The starting design was a 114-residue nanobody directed at a STAS domain-containing protein from Thiomicrospira. It sat against a largely helical surface, using all three CDRs and part of its framework.

Target sequence: MSSQVTLPENLTIHHINDHFAELKQSILSENENLVFDAGQIDSIDTSGLQMLLALVENLKSREVSFNWQNVNSTLKDNALNIGLVSQLQLQ

Starting nanobody: QVQLQESGGGLVQAGGSLRLSCAASGSLFNVYFSGWYRQAPGKQREFVAISNSEGTEYAGSVKGRFTISRDNAKNTVYLQMNSLEPEDTAVYYCNVLDEEGLYWGQGTQVTVSA

This is the structural model for those sequences.
């Protein structure tokens, strides 16, 4: 059984504290499979990407599988620019 | 709760070096990342460097000149800044993301004179 976590529109340094607690709580309640929905992401910076990496590392440490849906160029291009595409399992 | 305090800022001539320190206090040491941002007058706060368990990443404008490091025993993050240029003049802020959220320091002024 899988669960979906919808990522917010703004994942920048100015908005991390608006979202981190809720996102962390959402992934901690899952023990099987998780899907990140990236379709609403309009802006993301290095700190937002590192926050996503923190969430992904939590899932990996608990052996919870995950994948992405609705990945857009905003997320993929920024992850590529700082070398996180592989670590985030994007594509 | 984590509280962050920067030190080591100041006035330096172009070509010089400074080492910034960011001391974290509190009982929690499960840090996902720590980093440095800077803000020049009239500009938005911009990324400088970040460190996590997998490695480090730098802004292109500082790569090769700045080095982030940490001393886990002292719970302290450093930014070694070499070959400083006037355009590096800014207030430098450290940050830390732990399991409770993102924390910022109060900032330390770095001024690079021509």
């Amino acid at each position: 059984m899988s669960s979906q976590v919808t990522l917010p529109e703004n994942l920048t340094i100015h908005h991390i504290n608006d979202h981190f607690a809720e996102l962390k709580q959402s992934i901690l309640s899952e023990n099987e499979n998780l899907v990140f929905d990236a379709g609403q992401i309009d802006s993301i910076d290095t700190s937002g990407l590192q926050m996503l990496l923190a969430l992904v590392e939590n899932l990996k440490s608990r052996e919870v599988s995950f994948n992405w849906q609705n990945v857009n160029s905003t997320l993929k291009d920024n992850a590529l620019n700082i070398g996180l595409v592989s670590q985030l399992q994007l594509q | 709760q984590v509280q962050l305090q920067e030190s080591g800022g100041g006035l330096v001539q172009a070509g010089g070096s400074l080492r910034l320190s960011c001391a974290a206090s509190g009982s929690l040491f499960n840090v996902y990342f720590s980093g440095w941002y800077r803000q020049a007058p009239g500009k938005q706060r911009e990324f400088v460097a970040i460190s996590n368990s997998e490695g480090t990443e730098y802004a292109g404008s500082v790569k090769g000149r700045f080095t982030i490091s940490r001393d886990n025993a002292k719970n302290t993050v450093y930014l070694q800044m070499n070959s400083l240029e006037p355009e590096d003049t800014a207030v430098y802020y450290c940050n830390v993301l732990d399991e409770e959220g993102l924390y910022w320091g109060q900032g330390t002024q770095v001024t690079v004179s021509a």

Residues are numbered sequentially along each chain, not by an antibody scheme, and all substitutions are in the binder. Binder CDR1 and CDR2 converged on target Gln50, while CDR3 reached target Ile16, Phe20, Lys24 and Met51. Framework Tyr37, Phe47 and Trp104 covered target Ile13, Thr46 and Ser47. All structures and outcomes here came from computational prediction, not from an assay.

The first mutant combined Asp98Ile and Gly101Ser in CDR3, where both original residues grazed target Phe20 and the glycine also grazed Asn17. The binder bearing them was predicted to underperform the starting design, which remained the working design. It could not be placed reliably, and such faint original contacts did not explain the loss.

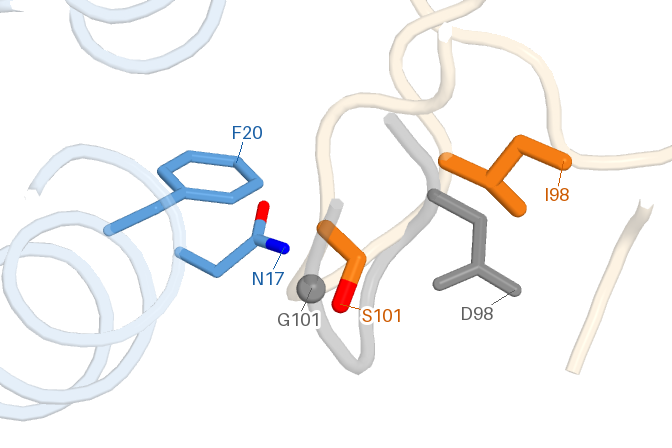
Asp98Ile and Gly101Ser near target Asn17 and Phe20, with old side chains in gray, new ones in orange and target residues in blue. Each close-up shows one of several predicted models, with close polar atoms joined by dashes; a bond that most other predictions lack is treated as absent in the text.

Tyr32Phe and Asn52Ser altered a CDR1 residue resting on target Ala54 and a CDR2 residue hydrogen-bonded to target Gln50. The predicted outcome for engagement of the target was a loss. No dependable pose emerged, and the two effects could not be separated.

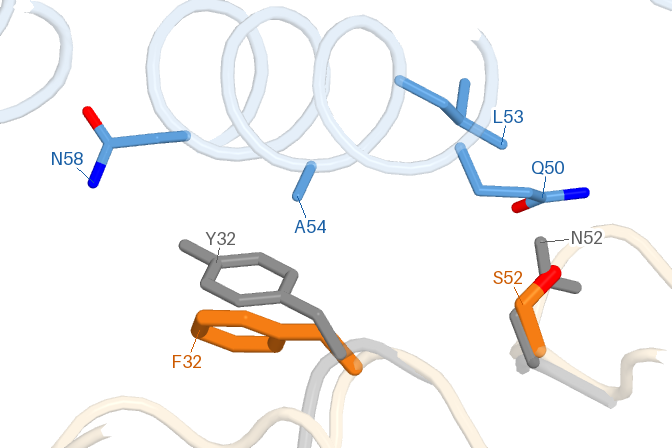
Tyr32Phe and Asn52Ser, laid onto the earlier pose, with target Gln50, Leu53, Ala54 and Asn58.

Ile50Leu and Glu54Met changed CDR2, where the isoleucine lay against target Gln50 and the glutamate touched target Gln87, close to the like-charged target Glu57. The computed verdict was neutral for binding, and neither was kept. Both new residues retained their packing partners, so removing the repulsion apparently did not suffice in this pairing.

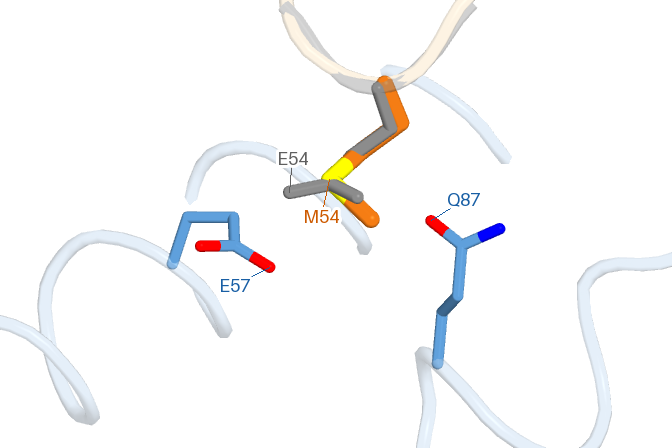
Glu54Met with target Glu57 and Gln87.

In Glu57Arg with Glu99Tyr, binder Glu57 had brushed target Ile82, and binder Glu99 had formed a salt bridge and a backbone hydrogen bond with target Lys24. Carrying these, the modelled complex appeared less stable than the working design. Its pose was uncertain. Tyrosine cannot form the salt bridge, but that was not isolated as the cause.

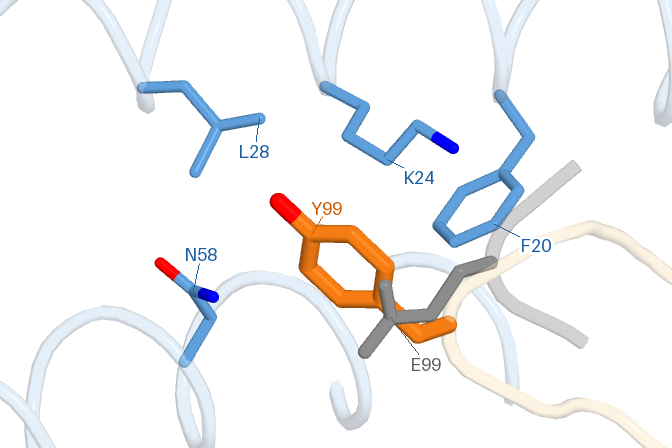
Glu99Tyr with target Phe20, Lys24, Leu28 and Asn58.

Another mutant combined Asn52Arg, Leu97Phe, Glu99Phe and Leu102Lys. The original residues engaged, respectively, target Gln50; Phe20 and Met51; Lys24; and Ile13, Ile16 and Asn17. Once these were introduced, the nanobody became a weaker predicted binder, with no reliable placement. A charged lysine beside the target's isoleucines was one plausible liability among several.

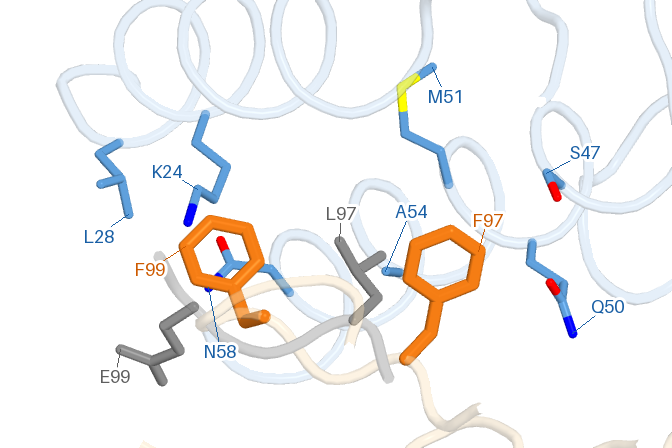
Glu99Phe and Leu97Phe with target Lys24, Gln50, Met51 and Ala54.

Asn52Gly and Glu54Arg replaced the asparagine bonded to target Gln50 and the glutamate near target Glu57 and Gln87. The binder bearing them was predicted to outperform the working design and took its place. Binder Gly52 only skimmed Gln50, whereas Arg54 lay against target Leu53, Leu84 and Gln87. Methionine had also removed the repulsion, so the added packing or positive charge may have mattered, although the glycine could have contributed.

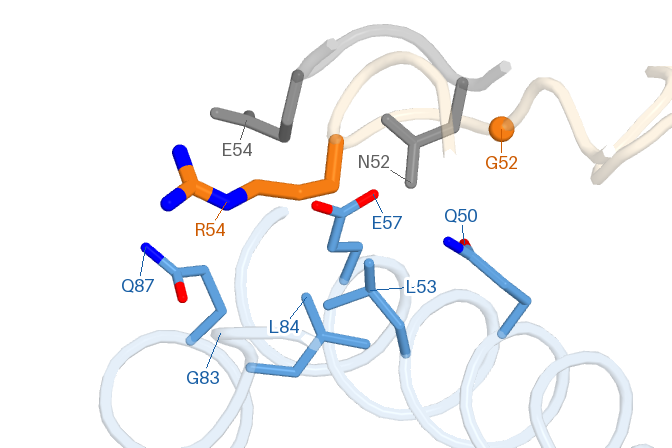
Glu54Arg and Asn52Gly with target Gln50, Leu53, Glu57, Leu84 and Gln87.

Phe33Tyr, Ile50Thr, Glu57Asp and Glu100Phe were tested together. Binder Phe33 had covered target Ile16, Ser47 and Gln50, and Ile50 also touched Gln50. Binder Glu57 met target Thr46 and Ile82, while Glu100 grazed target Lys24. The predicted outcome was a large loss, without a trustworthy pose. Added polarity around Gln50 may have disturbed the packing there.

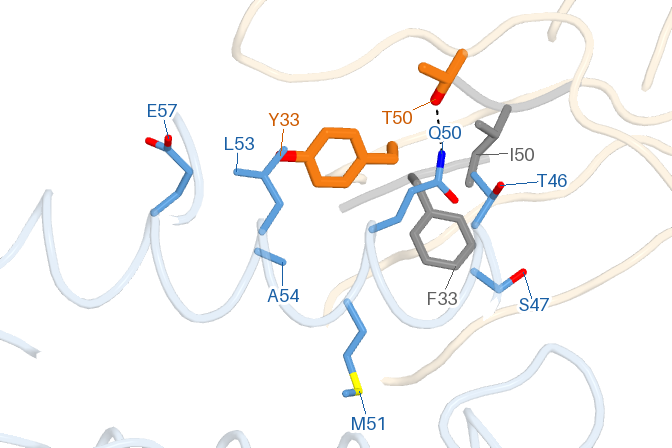
Phe33Tyr and Ile50Thr with target Thr46, Ser47, Gln50 and Leu53.

Tyr32Pro and Glu99Asn removed a ring now resting on target Phe20 and Ala54, along with the charge paired with target Lys24. The computed verdict was strongly destabilizing. No pose was resolved, though proline's restricted backbone might have distorted CDR1.

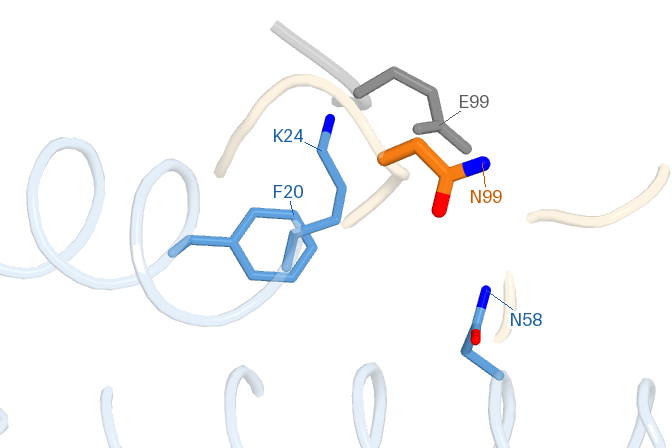
Glu99Asn with target Phe20, Lys24 and Asn58.

Ser53Glu, Gly101His and Leu102Val came next. Binder Ser53 had lightly touched target Gln50, Leu53 and Glu57, and Gly101 skimmed target Asn17 and Phe20. Binder Leu102 contacted target Ile13, Ile16 and Asn17. Carrying these substitutions, the modelled complex appeared much less stable than the working design and had no settled arrangement. The new glutamate may have been repelled by target Glu57, or valine may have been too short.

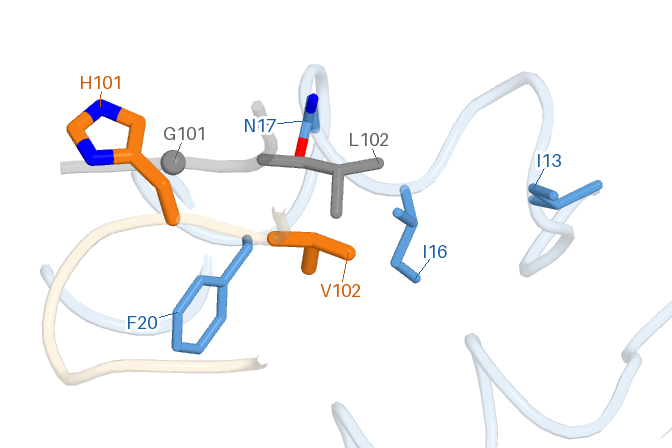
Leu102Val and Gly101His with target Ile13, Ile16, Asn17 and Phe20.

Tyr32Arg and Asp98Asn changed the ring against target Phe20 and Ala54 and an aspartate at the edge of Phe20. With these introduced, the nanobody became a much weaker predicted binder. Its position was undetermined, but a charge may have suited that nonpolar patch poorly.

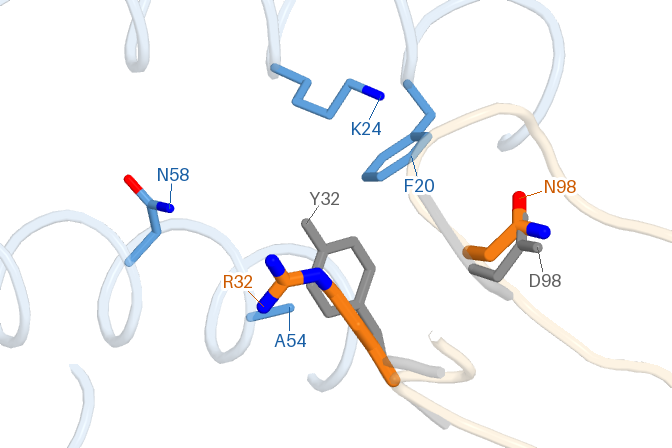
Tyr32Arg and Asp98Asn, laid onto the earlier pose, with target Phe20, Lys24, Ala54 and Asn58.

Phe33Tyr, Ile50Tyr and Glu99Val altered two residues flanking target Gln50 and the partner of target Lys24. The binder bearing them was predicted to underperform the working design by a wide margin. No credible pose was obtained, possibly because the tyrosines crowded Gln50.

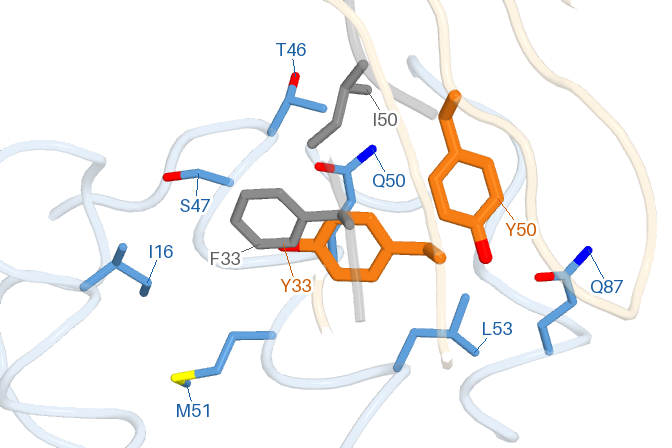
Phe33Tyr and Ile50Tyr with target Ile16, Ser47, Gln50 and Leu53.

Tyr32Phe, Phe33Tyr and Ser53Gly swapped the rings over target Phe20 and Ala54 and over Ile16, Ser47 and Gln50, and removed a serine loosely touching Gln50, Leu53 and Glu57 of the target. The predicted outcome was a large loss, again without reliable placement. Phe33Tyr had now appeared in three such mutants, suggesting that its hydroxyl fitted poorly, although it was never tested alone.

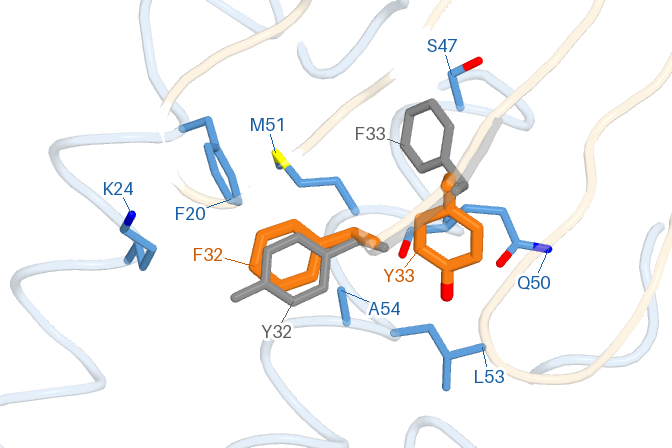
Phe33Tyr and Tyr32Phe, laid onto the earlier pose, with target Phe20, Ser47, Gln50 and Ala54.

Phe33Asn, Leu97Phe and Leu102Ile replaced the ring beside target Gln50, the leucine on target Phe20 and Met51, and the leucine on target Ile13, Ile16 and Asn17. The computed verdict was strongly stabilizing, and this mutant became the working design. The pose shifted, and binder Asn33 hydrogen-bonded to the side chain and backbone of target Gln50. Binder Phe97 spanned target Phe20, Gln50, Met51 and Ala54, while Ile102 met target Ile16, Asn17 and Phe20. Binder Tyr32 gained a hydrogen bond to target Asn58, and Tyr37 exchanged target Ile13 and Ser47 for the Thr46 backbone. Shrinking position 33 may have made room for Phe97, which had earlier featured in a loss with the ring at 33 still present.

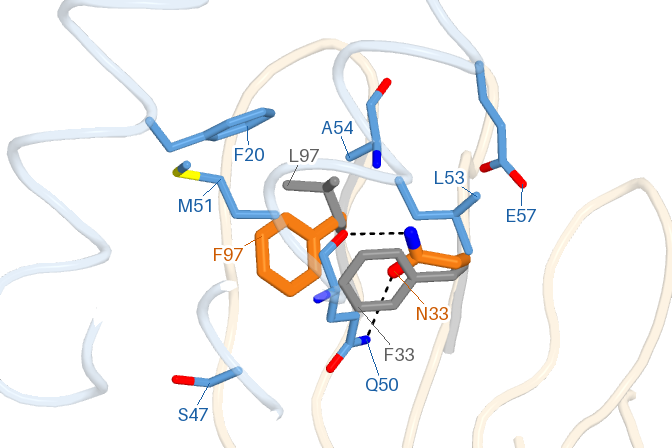
Phe33Asn and Leu97Phe, with the old binder laid onto the new pose, beside target Phe20, Gln50, Met51 and Ala54.

Tyr32Leu, Gly52Ser, Gly55Ile and Gly101Arg followed. The tyrosine had contacted target Phe20, Ala54 and Asn58, while the glycines respectively grazed target Glu57, Gln87, and Phe20 with Lys24. Carrying these, the modelled complex appeared more stable than the working design, and all were kept. Binder Ser52 touched target Leu53 and hydrogen-bonded to target Glu57, and Ile55 settled against target Leu53, Leu84 and Gln87. Binder Leu32 and Arg101 made little contact, and Asn33 lost its hold on target Gln50. Filling the nonpolar patch beside CDR2 probably helped offset those losses. Serine at 52 had accompanied an earlier loss, so its value may depend on its surroundings.

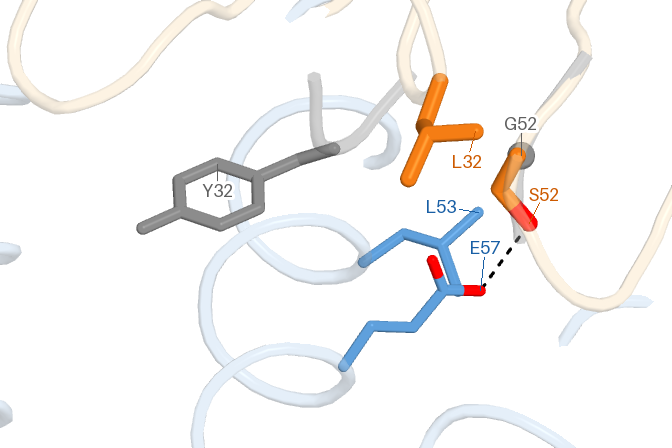
Tyr32Leu and Gly52Ser, with the old binder laid onto the new pose, beside target Leu53 and Glu57.

Phe29Ser and Glu99Leu changed a CDR1 residue with no stable target contact and a glutamate that now held target Lys24 only through a backbone hydrogen bond. Once these were introduced, the nanobody became a tighter predicted binder and the new working design. Binder Leu99 kept that bond and reached target Leu28, while Ser29 stayed clear of the target. Binder Leu32 gained target Ala54 and Asn58, and Asn33 recovered the Gln50 backbone, though CDR2 lost some contacts. Unlike earlier replacements of Glu99, this one had no salt bridge to lose, which may explain why a nonpolar residue now suited the position.

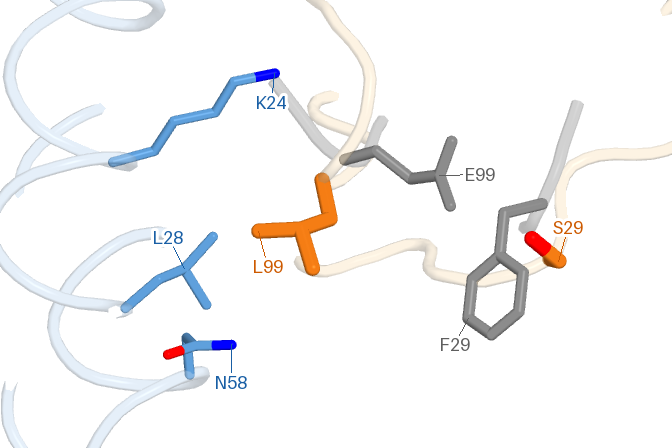
Glu99Leu and Phe29Ser with target Lys24, Leu28 and Asn58.

Leu32Asp and Glu57Leu replaced binder residues lying against target Ala54 and Asn58, and against target Gly83, respectively. The binder bearing them was predicted to fall far short of the working design. Binder Leu57 reached target Leu84, but Asp32 made no lasting contact and Asn33 lost its hydrogen bonds to target Gln50. Disengagement of CDR1 may have outweighed the new packing.

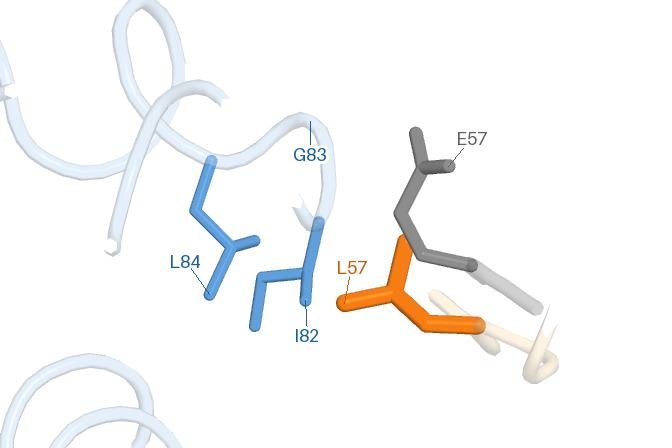
Glu57Leu with target Ile82, Gly83 and Leu84.

Arg54Phe, Phe97Leu and Asp98Glu were also combined. Binder Arg54 had by now formed a salt bridge with target Glu57, despite lying near target Lys60. Binder Phe97 covered target Phe20, Gln50, Met51 and Ala54, and Asp98 brushed Phe20. The predicted outcome was a large loss. Binder Phe54 touched target Glu57 without pairing charges, Leu97 retained only target Phe20, and Glu98 lost contact. The missing salt bridge and reduced packing probably both contributed.

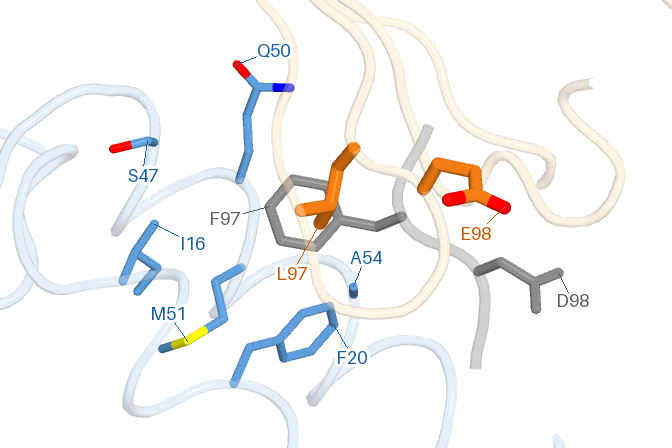
Phe97Leu and Asp98Glu with target Phe20, Gln50, Met51 and Ala54.

The best design overall carried Phe29Ser, Tyr32Leu, Phe33Asn, Asn52Ser, Glu54Arg, Gly55Ile, Leu97Phe, Glu99Leu, Gly101Arg and Leu102Ile. It was predicted to bind far better than the starting design, with a confidently modelled interface.

Final nanobody: QVQLQESGGGLVQAGGSLRLSCAASGSLSNVLNSGWYRQAPGKQREFVAISSSRITEYAGSVKGRFTISRDNAKNTVYLQMNSLEPEDTAVYYCNVFDLERIYWGQGTQVTVSA

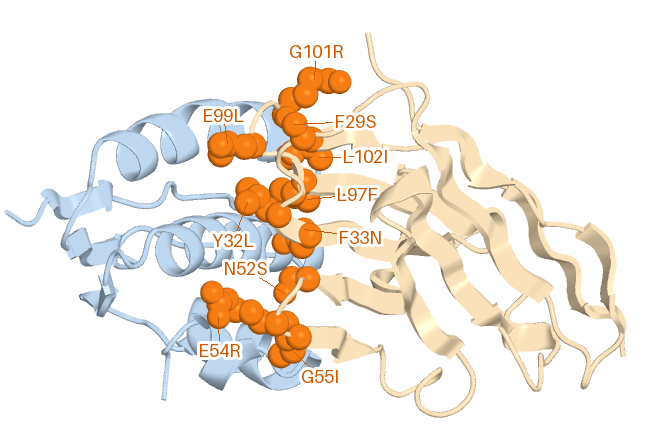
The final complex, with the target in pale blue, the binder in pale orange and side chains that differ from the start as orange spheres.

No substitution was tested alone, so the predictions favored combinations of features. At the center, they favored hydrogen bonds to target Gln50 from binder Asn33, Tyr37 and Asn95, beside an aromatic ring at 97 spanning target Phe20, Met51 and Ala54. Around it, they favored aliphatic binder residues: 32 against target Ala54, 50 and 55 against Leu53, with 55 also reaching Leu84, 99 against Leu28, and 102 against Ile16 and Phe20. Target Glu57 was best matched by a small hydrogen-bond donor at binder 52 and a positive charge at 54, while framework Tyr37, Phe47 and Trp104 covered target Thr46, Ser47, Ile82 and Ile13. The predictions disfavored mutants with tyrosine at 33, charge or proline at 32, lysine or valine at 102, or a return to leucine at 97 combined with loss of Arg54.